Mutating a nanobody against an FdxN element excision controlling factor

The target is a putative FdxN element excision controlling factor protein from Cyanobacteriota.

Target sequence, possibly a single domain: MAELKDYRCLVEDLLRELHGYDHSSHSDVESQLVFDAEHNHYLLIDVGWEQKQFVYGTIVHIDIKDNKVWIQRNNTEINLAERLVEQGIPKQNIVLGLHSPFMRKASGYAVG

Starting nanobody, numbered sequentially along the chain: DVQLVESGGGLVQPGGSLRLSCAASGFTSPIEDEGWFRQAPGKEREFIGAIHWADGIPFYAVSVKGRFTISRDNSKNTLYLQMNSLRPEDTAVYYCAASAPTPDNPSVYGEYWGQGTLVTVSS

Every structure and every change in binding described here is computed, and none is measured.

Trial 1. The binder receives Asp55Leu in CDR2 and Ala98Leu in CDR3. The starting design, which is the first incumbent, cannot be placed reliably on the target, so the contacts of its residues are unknown. Predicted affinity is about the same, and neither mutation is kept. In the variant, Leu55 rests against target Arg73, while Leu98 only grazes target Phe102. The added hydrophobic surface seems to bring no net benefit.

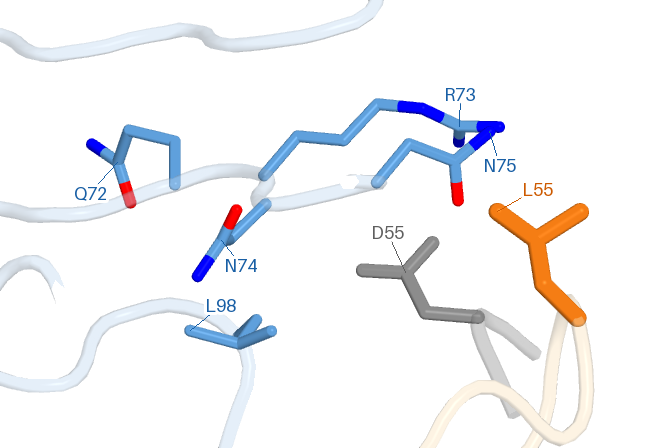
Asp55Leu near target Gln72, Arg73, Asn74, Asn75 and Leu98, with the old side chain gray, the new one orange and the target residues blue. Dashes in these pictures mark polar contacts in a single prediction; the text counts only contacts that most of the models share.

Trial 2. Ala50Trp and Ala54Met replace two methyl groups in CDR2 with large hydrophobic side chains. The pair is predicted to impair binding and is dropped. This variant also lacks a dependable pose, so crowding by the larger residues is only a possibility.

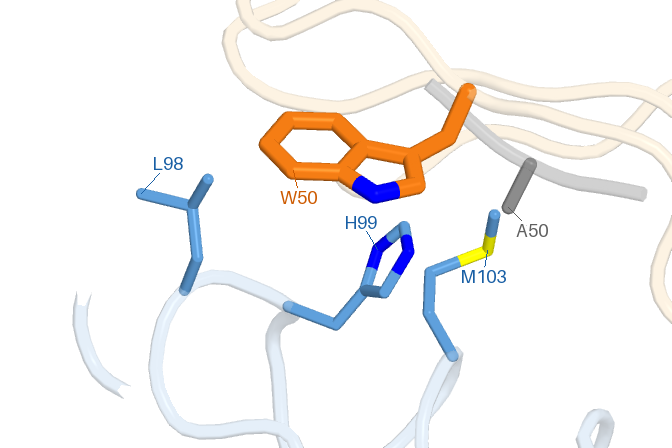
Ala50Trp with target Leu98, His99 and Met103.

Trial 3. In CDR3, Ser99Tyr adds an aromatic ring and Glu111Arg reverses a charge. Predicted affinity decreases, and the incumbent stays. With the binding geometry uncertain, the effects of bulk and charge cannot be separated.

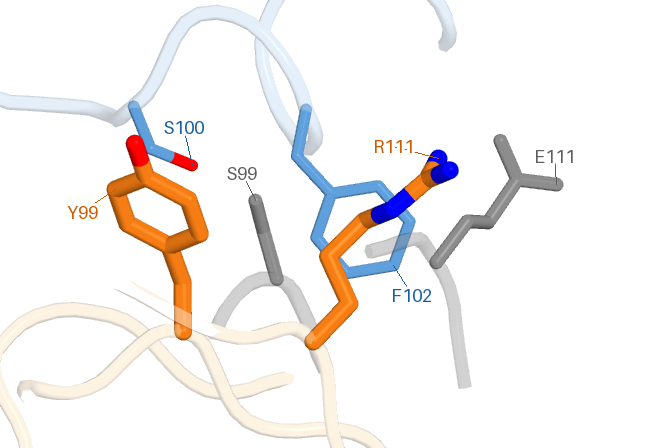
Ser99Tyr and Glu111Arg beside target Ser100 and Phe102.

Trial 4. Glu34Ser removes a negative charge from CDR1, while Ile57Asn swaps a CDR2 hydrocarbon for an amide of similar size. Predicted binding is essentially unchanged, so the pair is not carried forward. No contacts can be assigned. Either both polar replacements are tolerated or their effects cancel.

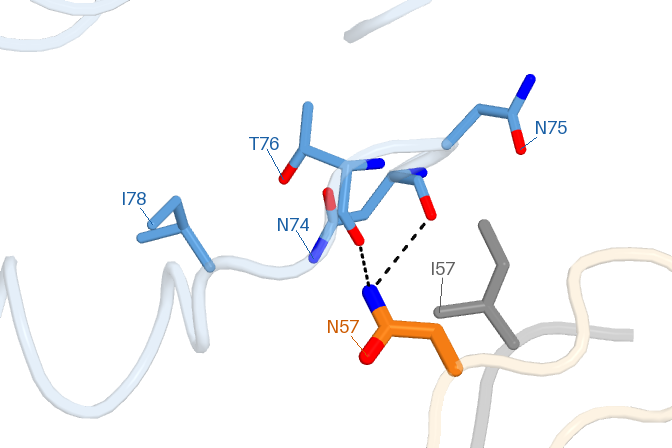
Ile57Asn near target Asn74, Asn75, Thr76 and Ile78.

Trial 5. Asp33Gly strips a side chain from CDR1, and Ala97Leu enlarges one at the base of CDR3. Together they are predicted to impair binding and are discarded. Glycine can loosen a loop and leucine needs more room than alanine, but the model is too uncertain to confirm either explanation.

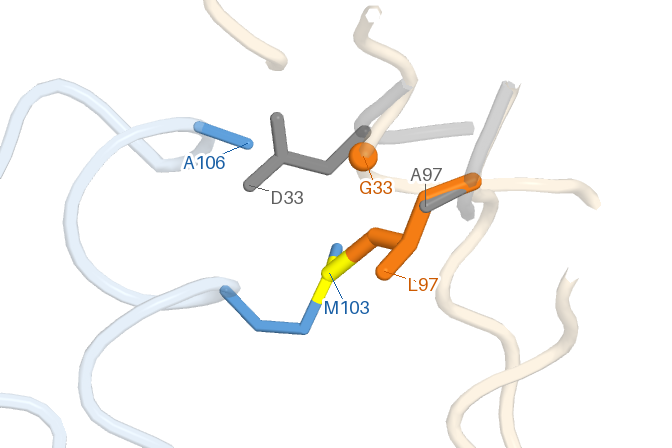
Asp33Gly and Ala97Leu near target Met103 and Ala106, with the old binder laid onto the new pose.

Trial 6. Ser99Gln lengthens a polar CDR3 side chain, and Glu111Tyr trades an acid in the same loop for an aromatic ring. Predicted affinity decreases relative to the incumbent. No trustworthy contacts emerge, but two different pairs have now lost ground at these positions, suggesting that the serine, the glutamate or both are worth keeping.

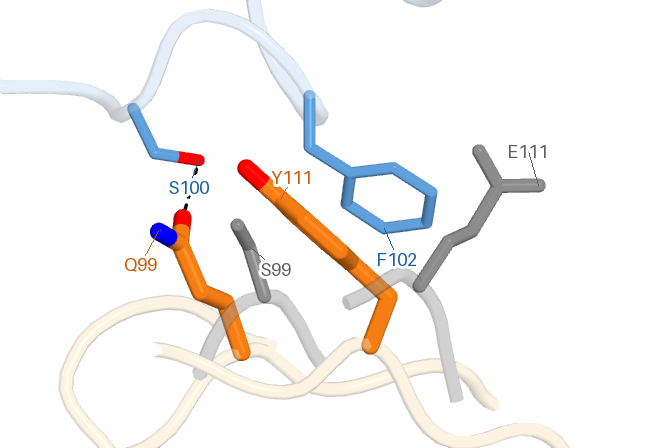
Ser99Gln and Glu111Tyr with target Ser100 and Phe102.

Trial 7. Asp33Leu in CDR1 and His52Ile in CDR2 turn two polar residues into branched hydrocarbons. The change is predicted to impair binding and is set aside. Neither new side chain can form hydrogen bonds, a plausible cost that the unsettled pose leaves unconfirmed.

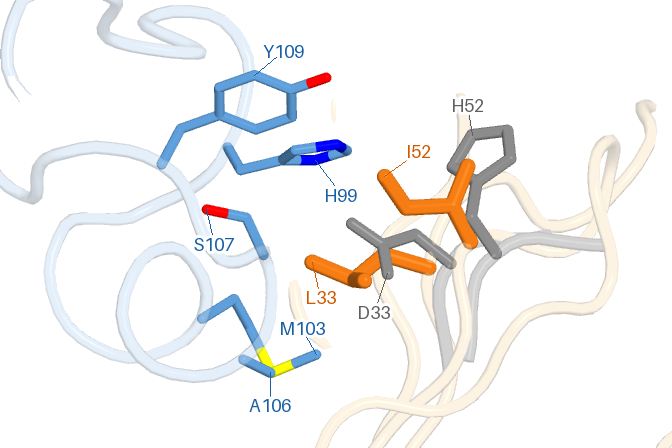
Asp33Leu and His52Ile near target His99, Met103, Ala106 and Ser107, with the old binder superimposed on the new pose.

Trial 8. Ile57Ser puts a small hydroxyl side chain in CDR2, and Glu111His replaces the CDR3 acid with an imidazole. Predicted affinity decreases, leaving the incumbent in place. There is no reliable interface to inspect, although loss of Glu111 is a feature shared with trials 3 and 6.

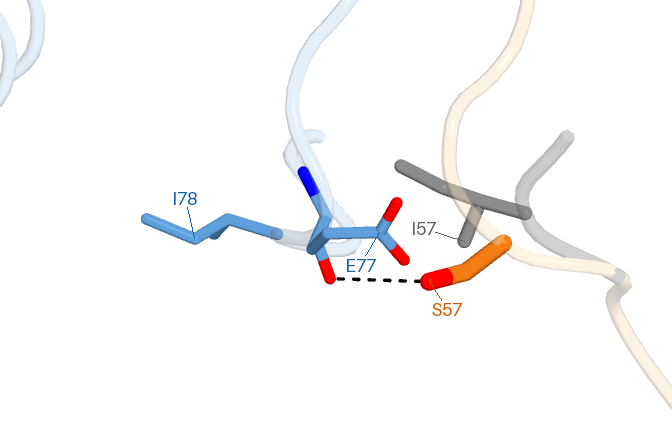
Ile57Ser near target Glu77 and Ile78, with the old binder overlaid on the new pose.

Trial 9. Asp33Ile in CDR1 and Glu111Trp in CDR3 exchange two acids for hydrophobic residues. This combination is predicted to impair binding and is not kept. Its placement is uncertain, but the result agrees with the earlier trials that remove either acid.

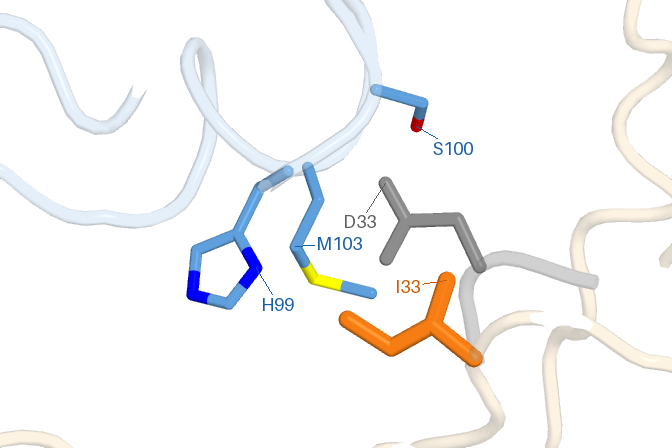
Asp33Ile with target His99, Ser100 and Met103.

Trial 10. Phe59Gly deletes an aromatic side chain from CDR2, alongside Ala97Leu in CDR3. Predicted affinity decreases, and the incumbent stands. The model offers no firm contacts to explain this. Losing the ring could remove packing surface, but Leu97, also present in trial 5, could equally be responsible.

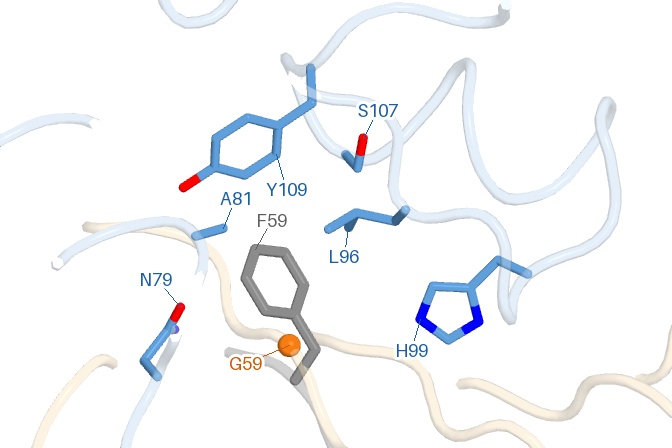
Phe59Gly among target Asn79, Ala81, Leu96, His99, Ser107 and Tyr109.

Trial 11. Gly35Asp adds a charged side chain at the end of CDR1, and Phe59Pro constrains the CDR2 backbone. The mutations are predicted to impair binding and are rejected. Either might disturb the nanobody's local structure, though without a credible pose this remains conjecture.

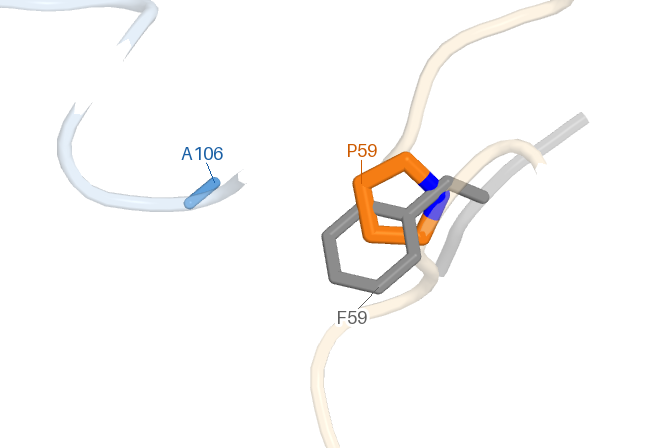
Phe59Pro near target Ala106, with the old binder laid onto the new pose.

Trial 12. Gly35Asp in CDR1 now comes with Ile57Leu, which moves the branch point of a CDR2 side chain. Predicted affinity decreases, so the starting design remains the incumbent. Contacts are again unresolved. Asp35 is the likelier cause, being the more drastic change and common to this trial and the previous one, but it is not tested alone.

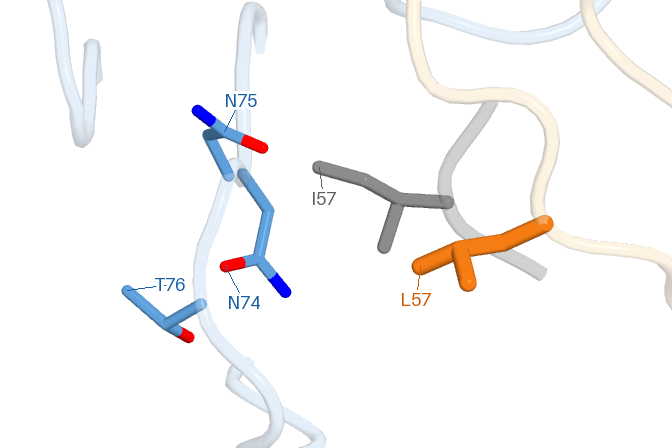
Ile57Leu beside target Asn74, Asn75 and Thr76.

Trial 13. Glu32Val removes an acid from CDR1, and Ile57Arg places a long, positively charged side chain in CDR2. Neither old residue has known contacts. Predicted affinity increases greatly, and this variant becomes the incumbent. The complex now has a defined pose, in which Arg57 forms a salt bridge with target Glu77. It also hydrogen bonds to target Asn75 and the backbone of target Thr76, and packs against both. Val32 only brushes target Leu98 and Ser100. Arginine's reach, charge and hydrogen bond donors appear to suit this polar loop in a way that asparagine, serine and leucine cannot match. Removing Glu32 may also contribute, since the mutations arrive together.

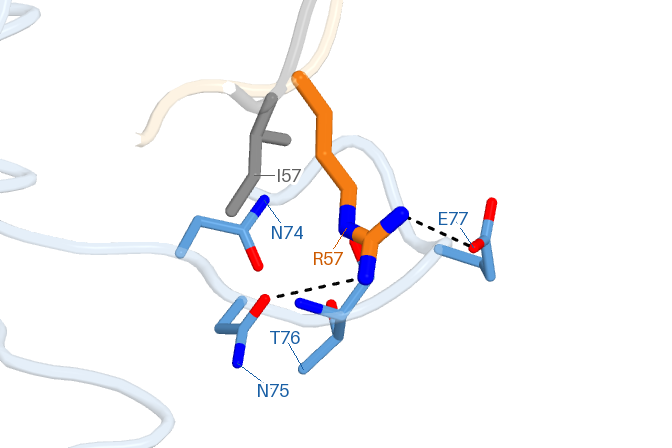
Ile57Arg with target Asn74, Asn75, Thr76 and Glu77.

Trial 14. His52Trp in CDR2 and Ser99Tyr in CDR3 enlarge two contact residues. In the incumbent, His52 hydrogen bonds to the backbone of target Leu98 and lies against target Leu98 and His99, while binder Ser99 touches target Phe102. The pair is predicted to impair binding severely and is dropped. Trp52 keeps both interactions with target Leu98 but loses target His99, and Tyr99 meets target Ser100 as well as Phe102. Elsewhere, binder Asp55 loses its salt bridge to target Arg73. The larger rings may shift the fit, so an added contact need not mean a better interface.

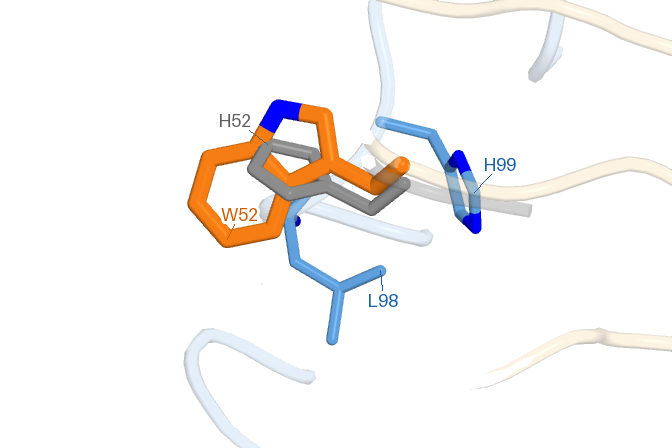
His52Trp beside target Leu98 and His99.

Trial 15. Val32Tyr in CDR1 and Ala98Val in CDR3 add bulk where contact is light: Val32 skims target Leu98 and Ser100, and Ala98 just reaches target Phe102. Predicted affinity decreases sharply, and the incumbent is retained. The variant can no longer be positioned with confidence. A lightly touching residue does not necessarily have free space around it, and one or both of these sites may be too tight for the replacement.

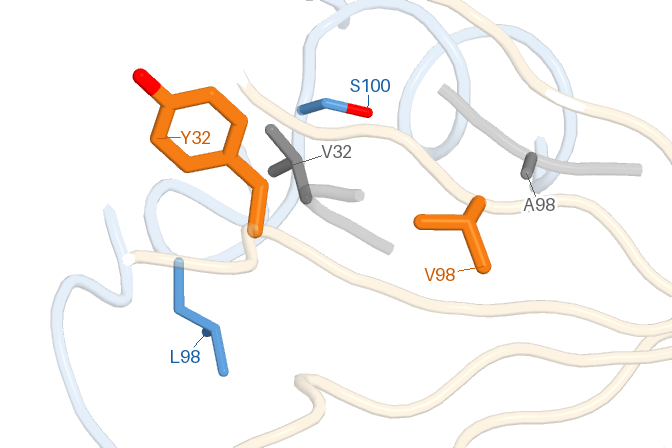
Val32Tyr and Ala98Val with target Leu98 and Ser100.

Trial 16. Gly56Thr and Phe59Ala both alter CDR2. Gly56 has no consistent target contact, whereas Phe59 nestles against target Leu96, His99 and Ser107. The mutations are predicted to impair binding and are not adopted. Thr56 finds no stable partner, and Ala59 only grazes target Asn74, Ile78 and Asn79. The backbones of binder Tyr60 and Val62 gain hydrogen bonds to target Asn79 and Glu82, respectively, and binder Trp113 reaches target Ala106. However, packing is lost between binder Asp33 and target Ser100 and between binder Phe47 and target Ala106, as is the hydrogen bond from Arg57 to target Asn75. The binder seems to settle differently, plausibly because the Phe59 ring no longer anchors it.

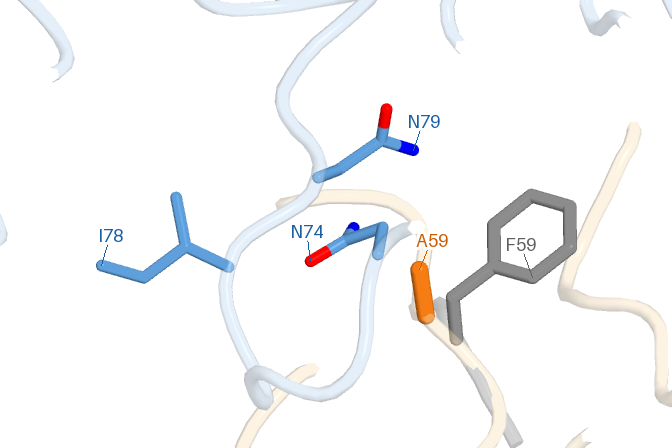
Phe59Ala near target Asn74, Ile78 and Asn79, with the old binder superimposed on the new pose.

Trial 17. Asp33Glu lengthens the CDR1 acid by one methylene group, and Glu111Trp puts an indole in CDR3. Asp33 hydrogen bonds to target His99 and Ser100, including the latter's backbone, and packs against target Ser100 and Met103. Glu111 leans on target Phe102. A large decrease in predicted affinity follows, and both mutations are discarded. The pose becomes unreliable, leaving the new contacts unknown. The hydrogen bond network may require aspartate's exact length, but tryptophan at binder position 111 could also account for the loss.

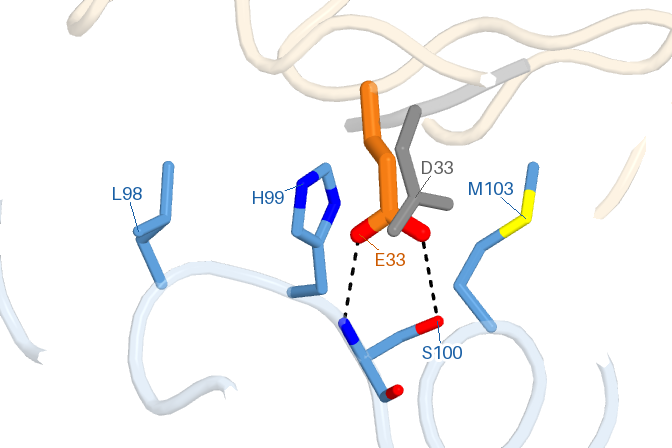
Asp33Glu among target Leu98, His99, Ser100 and Met103.

Trial 18. Glu34Met replaces a CDR1 acid that lightly touches target Met103, and Ile51Leu reshapes a CDR2 residue in marginal contact with target His99. The pair is predicted to improve binding and gives a new incumbent. Both new residues keep the same faint contacts. Binder Val32 now packs against target Ser100, while His52 loses its packing with target His99 and Asp55 its salt bridge to target Arg73. These contacts do not readily explain the gain. Removing a charge near hydrophobic target Met103 might help, but the variant containing Glu34Ser showed no gain, so methionine's own packing or Leu51 may matter.

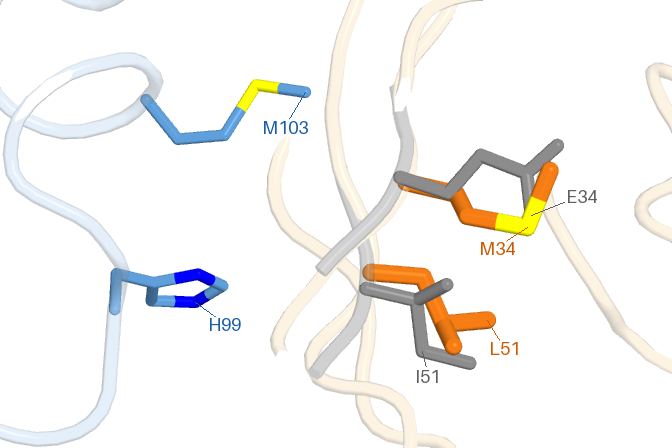
Glu34Met and Ile51Leu with target His99 and Met103.

The best design overall carries Glu32Val, Glu34Met, Ile51Leu and Ile57Arg. It is predicted to bind far better than the start, with an interface modelled at moderate confidence.

Final sequence: DVQLVESGGGLVQPGGSLRLSCAASGFTSPIVDMGWFRQAPGKEREFIGALHWADGRPFYAVSVKGRFTISRDNSKNTLYLQMNSLRPEDTAVYYCAASAPTPDNPSVYGEYWGQGTLVTVSS

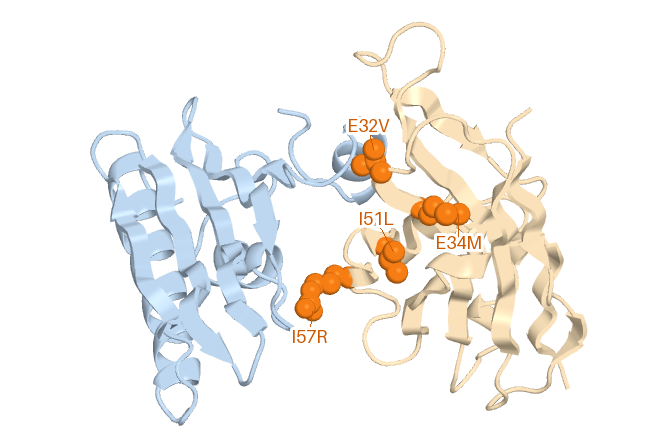
The whole final complex, with the target pale blue, the binder pale orange and the side chains that differ from the start as orange spheres.

For this target, the predictions favor precise polar contacts beside a hydrophobic patch. Binder position 57 suits a long, positive hydrogen bond donor: arginine pairs with target Glu77 and bonds to target Asn75 and the backbones of Asn74 and Thr76. A short acid at binder position 33 engages target His99 and Ser100, and histidine at binder position 52 bonds to the backbone of target Leu98. Framework Lys65 adds a salt bridge to target Glu82.

For packing, the models favor an aromatic ring at binder position 59, against target Leu96, His99 and Ser107. The binder's framework aromatics Phe37, Phe47 and Trp113 cover the target's helical Phe102, Met103, Ala106 and Ser107. Binder Ala97, Ser99 and Glu111 gather around target Phe102, binder Ala50 meets target Met103, and binder Tyr109 rests on target Pro101. Valine, methionine and leucine are the preferred combination at binder positions 32, 34 and 51.

The predictions discourage enlarging binder Gly35, Ala50, Ala97 or Ser99, placing tyrosine at position 32, and replacing Asp33, His52, Phe59 or Glu111. Because every mutation is tested as part of a pair, these cautions are firmest where the loss recurs with different partners, as at binder positions 33, 59 and 111.